The target is a MoaD/ThiS family protein from a Verrucomicrobiota bacterium.

Target sequence: MTVRLQYFSHLKGLRGPDRVELPEGATVAELLEAVFTAVPPLRNWDRHLLVAVGEAYADRNAVLRANDLVSLMPPVQGG

Starting antibody Fv, numbered sequentially along each chain: VH: QVQLVQSGAEVKKPGSSVKVSCKASGYTLKKYFMHWVRQAPGQGLEWIGYIFHLAGLAEYNQKFKDKATITADESTNTAYMELSSLRSEDTAVYYCARAENGESYWGQGTLVTVSS VL: DIQMTQSPSTLSASVGDRVTITCSASSSVDPLHWYQQKPGKAPKLLIYTTDNLASGVPARFSGSGSGTEFTLTISSLQPDDFATYYCHQGDDLLWTFGQGTKVEVK

This is the structural model for those sequences.
């Protein structure tokens, strides 16, 4: 299945893929591993990266569906 | 149950500003994209922008980038939209809205009237 | 920017008529949604993801289309259906509405 990606803030500069092919029933965690493999510098954001699927925050266990939009956002500074 | 309750109608003079509130209940506001939409009298729906408070992100329709400022307060579960340098063309009903998975939740709308 | 144009802008119809509204996008859209709005009220989600009825929406409403062309159909217009209808897309979180189609009493 195809999953689509959107990068926010300074993550845009890493020029990661805008779509990834994954097995049906793949999770956010599995998507992130595929993206980290394709864009190794993005792995430096692991564990702090905020993820949304569609219009809502998603945790790493969330199950993805075909054509989902996954938004990758850096954490808020300070706070 | 999800509810969005907006602040009351405002009458403003040109050149002033206004801050519209949107209090969310039944869910945690910061975990969802919150959108603002306006509708001038007799006109269609026009998207202004959104906030995703958990990540400190706000994005704007280019038309409103210098007009609107969207913020949120996690402690009161409330989103805000401030409009600056008001003109008569800014007279409209302003809505806050949230969408997810075949659901759509809108505030009741806030009429902002700009007249001298 | 995606531009969405609805046709017609205004439609006069009688109770019992079959009503068809189209939404044409400047580039491919997936998914597309439809909203109903009555005077003095917030928009109400009618159809999501091209062809799914939102909760509580009567079966006389249906949606179809793909790519750049989408259709909302009301199989037999009822008095409650006189309203303005908007197509909507927000696939990249940047929302776009069509200009609206007002369905009014003939």

Every structure here, and every gain, loss or neutral effect, is computed rather than measured.

## Candidate 1

Light Asp30Val is expected to enhance affinity and is carried forward into the parent, the best design so far. Both side chains only graze target Arg4 and Asn67 from CDR-L1, so the contacts do not explain the gain.

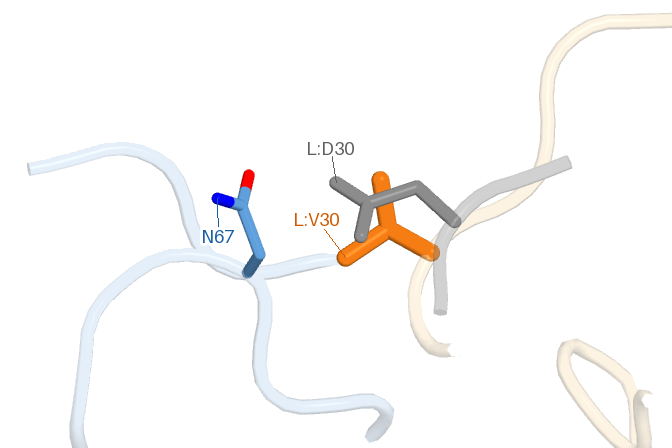
Light Asp30Val beside target Asn67, with the old side chain gray, the new one orange and the target blue. In every panel, a dashed line is a polar contact in that particular model; the text goes by what most predictions agree on, which may be fewer bonds.

## Candidate 2

With light Val29Ile, predicted affinity is essentially unchanged. Neither CDR-L1 residue makes a lasting contact with the target, which probably leaves the extra methylene little to contribute. The parent keeps valine.

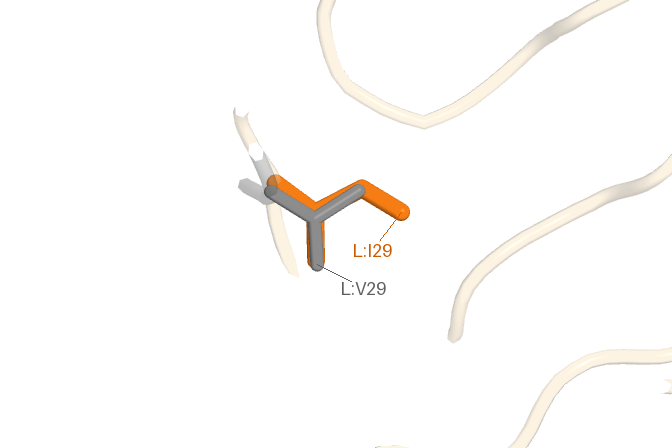
Light Val29Ile, with no target residue near enough to draw.

## Candidate 3

Heavy Phe52Tyr + heavy Asn101Val + light Asp91Met greatly underperforms the parent in silico and is dropped. In the parent, heavy Phe52 rests against target Tyr57 and Met73, heavy Asn101 grazes target Arg65, and light Asp91 forms a salt bridge with target Arg4. The candidate cannot be placed reliably on the target. Methionine cannot form that salt bridge, and a hydroxyl may not suit a hydrophobic contact, but neither effect is isolated.

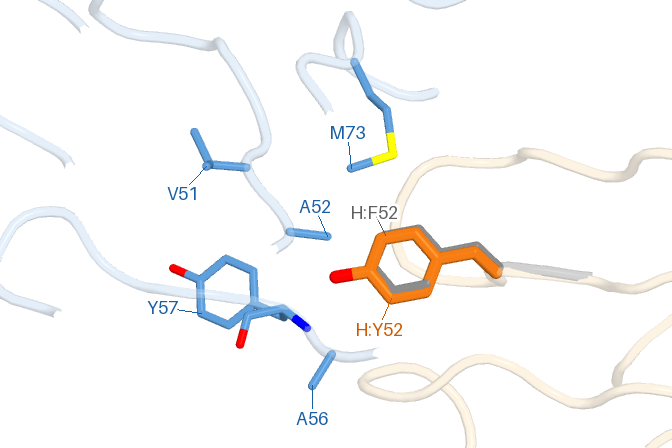
Heavy Phe52Tyr, overlaid on the parent's pose, near target Ala52, Tyr57 and Met73.

## Candidate 4

For heavy Lys31Trp + Phe33His + Leu54Met, predicted binding is much weaker, and the parent stays. Heavy Lys31 and Phe33 make backbone-to-backbone hydrogen bonds with target Tyr57 and Glu55 respectively, and heavy Leu54 lies against target Leu50 and Tyr57. The new complex is too uncertain to read, though added bulk and altered polarity in CDR-H1 might disturb the backbone pairing.

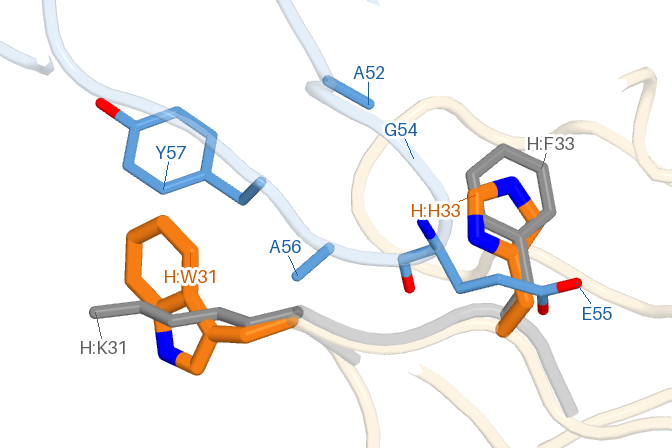
Heavy Lys31Trp + Phe33His, overlaid on the parent's pose, near target Glu55, Ala56 and Tyr57.

## Candidate 5

Heavy Leu57Ile + heavy Gly102Pro + light Val30Leu roughly matches the parent in silico and is not adopted. Heavy Ile57 preserves the hydrophobic contact with target Phe8 and Met73, while heavy position 102 stays unengaged. Light Leu30 gives up only faint contacts. Heavy Phe33 now reaches target Ala52 and heavy His35 loses its packing against target Glu55, shifts that may cancel.

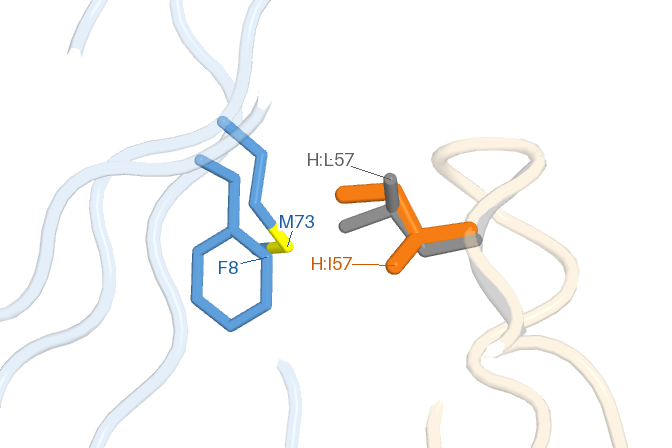
Heavy Leu57Ile beside target Phe8 and Met73.

## Candidate 6

With light Leu93Glu, predicted affinity decreases sharply, so the edit is discarded. The CDR-L3 leucine sits against target Glu55, and glutamate brings a second negative charge to that spot. Target Glu55 also loses its hydrogen bond from light Trp95 and its packing with heavy His35. Charge repulsion probably unsettles this whole cluster.

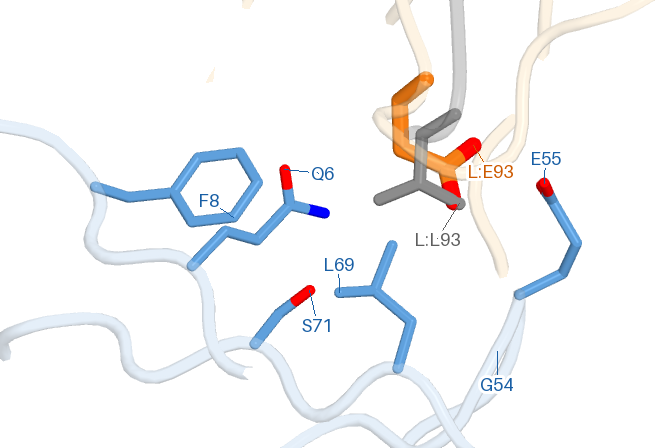
Light Leu93Glu near target Gln6, Glu55 and Leu69.

## Candidate 7

Light Trp95Val is expected to reduce affinity greatly. The tryptophan's indole donates a hydrogen bond to target Glu55, whereas the short, nonpolar valine makes no stable target contact. Heavy His35 again loses its packing there, suggesting that tryptophan also helps organize the site. It stays in the parent.

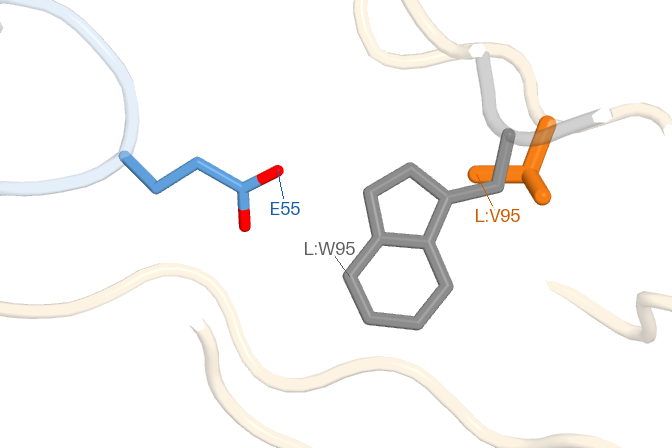
Light Trp95Val beside target Glu55.

## Candidate 8

For heavy Tyr32Leu + light Asp92Ser + light Leu93Met, predicted affinity is far lower, and the edits are dropped. Heavy Leu32 still meets target Ala56, light Ser92 turns a faint contact with target Gln6 into a hydrogen bond, and light Met93 touches target Leu69 as well as Glu55. These contacts do not account for the loss.

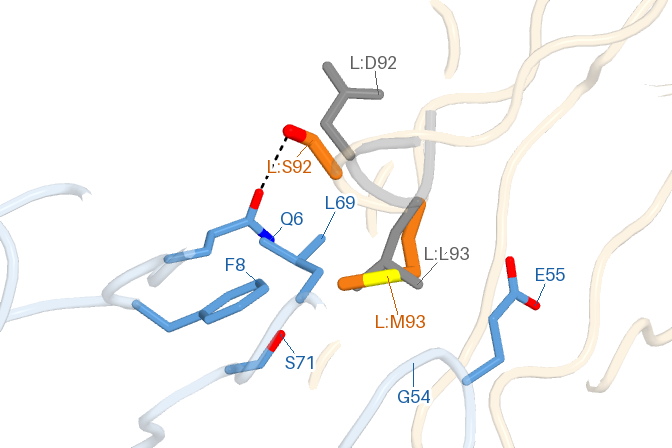
Light Asp92Ser + Leu93Met near target Gln6, Glu55 and Leu69.

## Candidate 9

Heavy Tyr50Lys underperforms in silico and is not kept. The CDR-H2 tyrosine brushes target Phe8, while lysine has no persistent contact. Heavy Phe52 and Glu59 gain contacts with target Ala52 and Phe8 respectively, without making up the difference. An aromatic ring may suit this hydrophobic edge better than a charge.

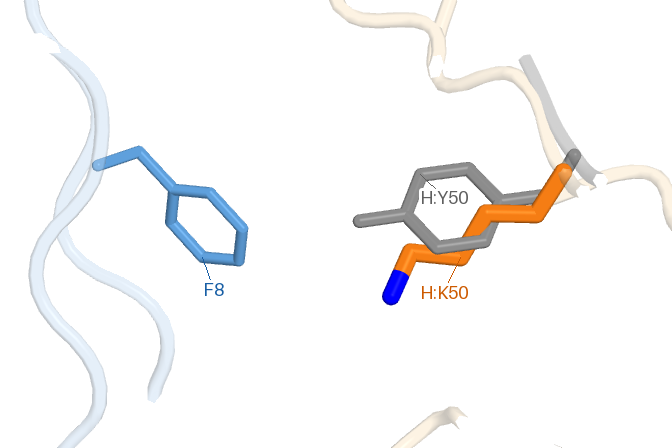
Heavy Tyr50Lys beside target Phe8.

## Candidate 10

With heavy Ala55Arg, predicted binding is far weaker, so alanine stays. Alanine nestles against target Met73. Arginine extends that contact to target Leu50, Pro74 and Pro75 and hydrogen-bonds to the backbone of target His48 and Pro74. The added contacts do not explain the drop, but fitting a large charged group onto a nonpolar patch may cost more than they return.

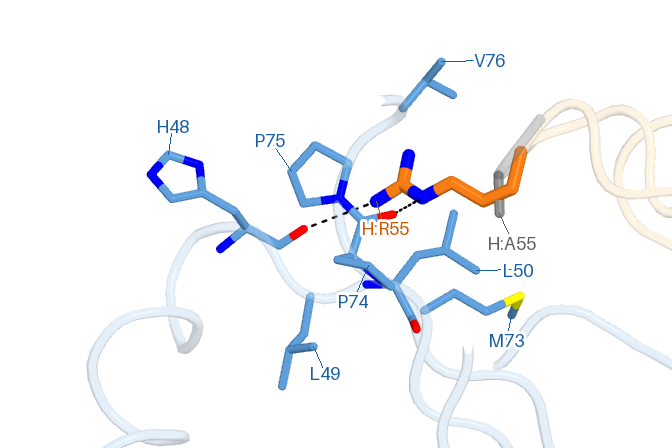
Heavy Ala55Arg near target His48, Leu50, Met73 and Pro74.

## Candidate 11

With heavy Ala99Arg + heavy Glu100Gly + light Pro31Met, predicted affinity increases, and all three edits join the parent. Heavy Arg99 lies against target Glu55, which alanine only grazed, while heavy Gly100 gives up a faint contact with target Ala56. Light Met31 reaches target Asn67, unlike proline, and light Val30 settles against it too. A more positive CDR-H3 plausibly suits the target's glutamate, but no single edit can be credited.

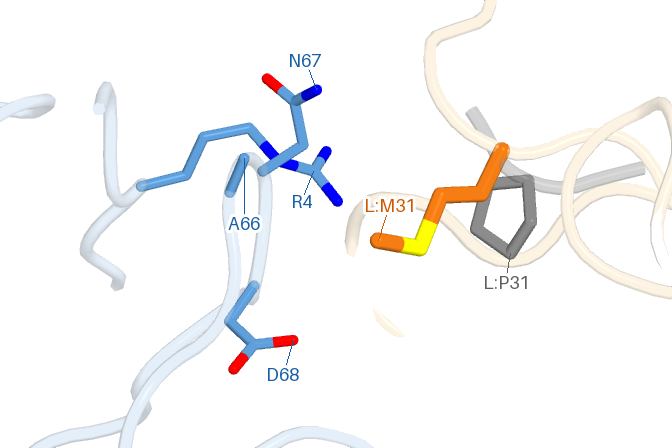
Light Pro31Met near target Arg4 and Asn67.

## Candidate 12

Heavy Phe33Tyr + heavy Leu54Ile + light Asp91Asn is expected to reduce affinity sharply from the new parent, which is retained. Heavy Tyr33 keeps the backbone bond to target Glu55. However, heavy Ile54 loses target Leu50, and neutral light Asn91 only skims target Arg4 where aspartate formed a salt bridge. Either loss, or the added hydroxyl, could contribute.

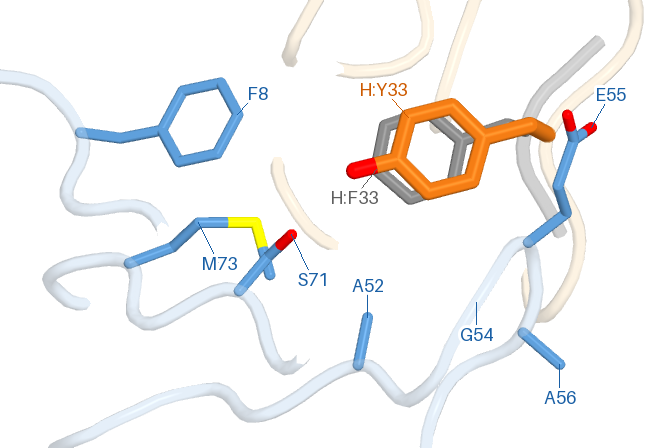
Heavy Phe33Tyr near target Phe8, Ala52 and Glu55.

## Candidate 13

For heavy Tyr32Arg + heavy Phe52Asn + light Leu93Phe, predicted affinity is much lower, and the parent stands. No dependable model of the complex emerges. Heavy Tyr32 and Phe52 cover target Ala56, Tyr57 and Met73, a surface that polar replacements probably fit poorly. Light Phe93 may also crowd the space leucine fills beside target Glu55 and Leu69.

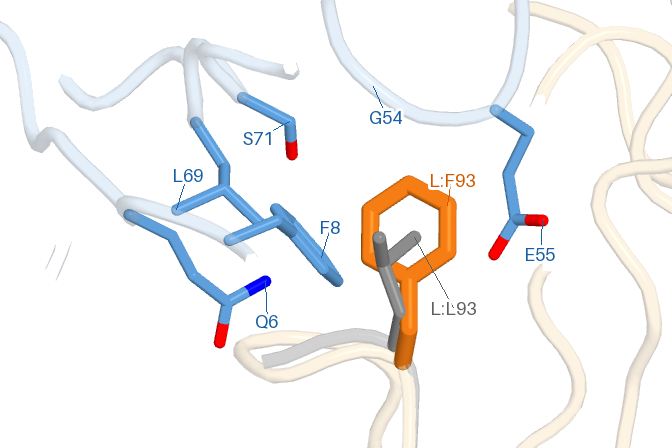
Light Leu93Phe, overlaid on the parent's pose, near target Glu55 and Leu69.

## Candidate 14

Heavy Tyr32Ile + His35Tyr + Leu57Met underperforms by a wide margin in silico and is set aside. Heavy Ile32 and Met57 keep their predecessors' contacts, but heavy Tyr35 lacks histidine's hydrogen bond to target Glu55. Light Val30 and Met31 also lose their packing with target Arg4 and Asn67 respectively. The larger ring may shift the interface, and a new salt bridge from heavy Arg99 to target Glu55 does not compensate.

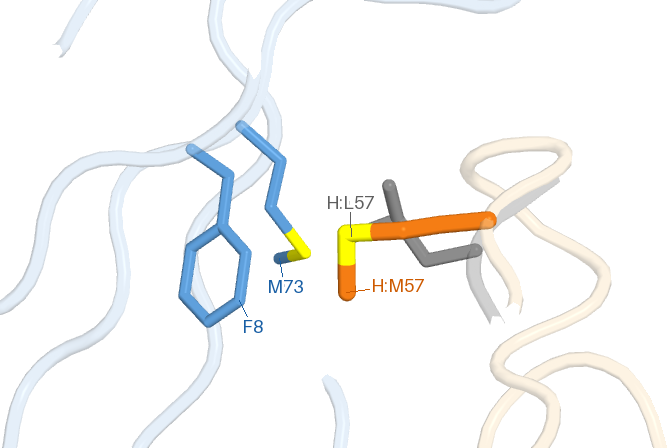
Heavy Leu57Met beside target Phe8 and Met73.

## Candidate 15

With heavy Phe33Leu + heavy Leu57Phe + light Leu93Ser, predicted binding is much weaker, and the edits are dropped. Heavy Leu33 retains the backbone bond to target Glu55, but heavy Phe57 and Ala55 both lose target Met73. Light Ser93 no longer sits snugly against target Glu55 and Leu69, and light Asp92 loses its backbone hydrogen bond to target Gln6. Poorer hydrophobic packing in both chains is a plausible cause.

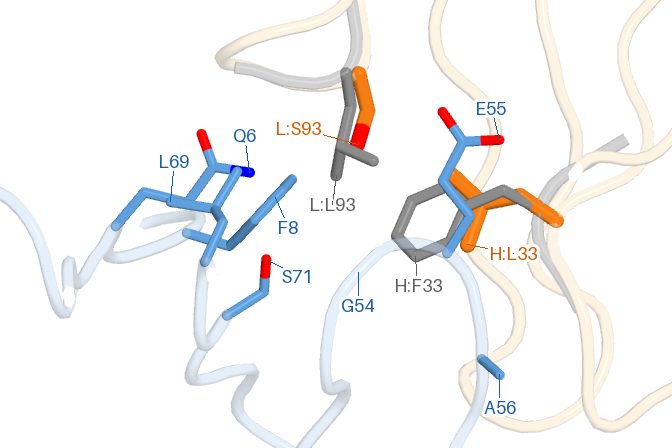
Heavy Phe33Leu + light Leu93Ser near target Phe8, Glu55 and Leu69.

## Final design

The best design is candidate 11, which carries heavy Ala99Arg + Glu100Gly and light Asp30Val + Pro31Met. Its predicted binding is stronger than the starting design's, and its interface is modelled with confidence.

Final sequence: VH: QVQLVQSGAEVKKPGSSVKVSCKASGYTLKKYFMHWVRQAPGQGLEWIGYIFHLAGLAEYNQKFKDKATITADESTNTAYMELSSLRSEDTAVYYCARRGNGESYWGQGTLVTVSS VL: DIQMTQSPSTLSASVGDRVTITCSASSSVVMLHWYQQKPGKAPKLLIYTTDNLASGVPARFSGSGSGTEFTLTISSLQPDDFATYYCHQGDDLLWTFGQGTKVEVK

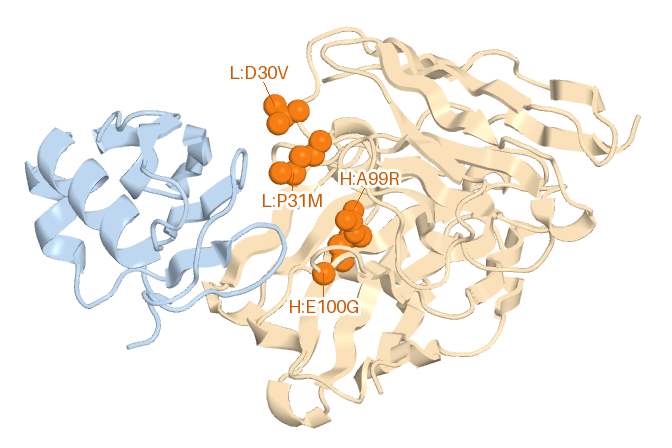
The final complex, with the target pale blue, the binder pale orange and side chains that differ from the start as orange spheres.

## What the predictions favor

The predictions favor a binder that surrounds target Glu55 with hydrogen bonds from heavy His35 and light Trp95, and with packing from heavy Phe33 and light Leu93. They also favor retaining the backbone pairing at heavy 31 and 33, and an acidic light 91 opposite target Arg4, though these positions change only in combined edits.

The patch formed by target Phe8, Leu50, Tyr57 and Met73 appears to want a hydrophobic CDR-H2: phenylalanine at heavy 52, leucine at 54, a small residue at 55, and leucine or isoleucine at 57. Predicted gains come from positions that start with little contact, namely valine at light 30 and, as a set, heavy Arg99, heavy Gly100 and light Met31.

The clearest things to avoid are an acid at light 93, a small nonpolar residue at light 95, and long positive side chains at heavy 50 or 55. Extra contacts alone do not guarantee higher predicted affinity.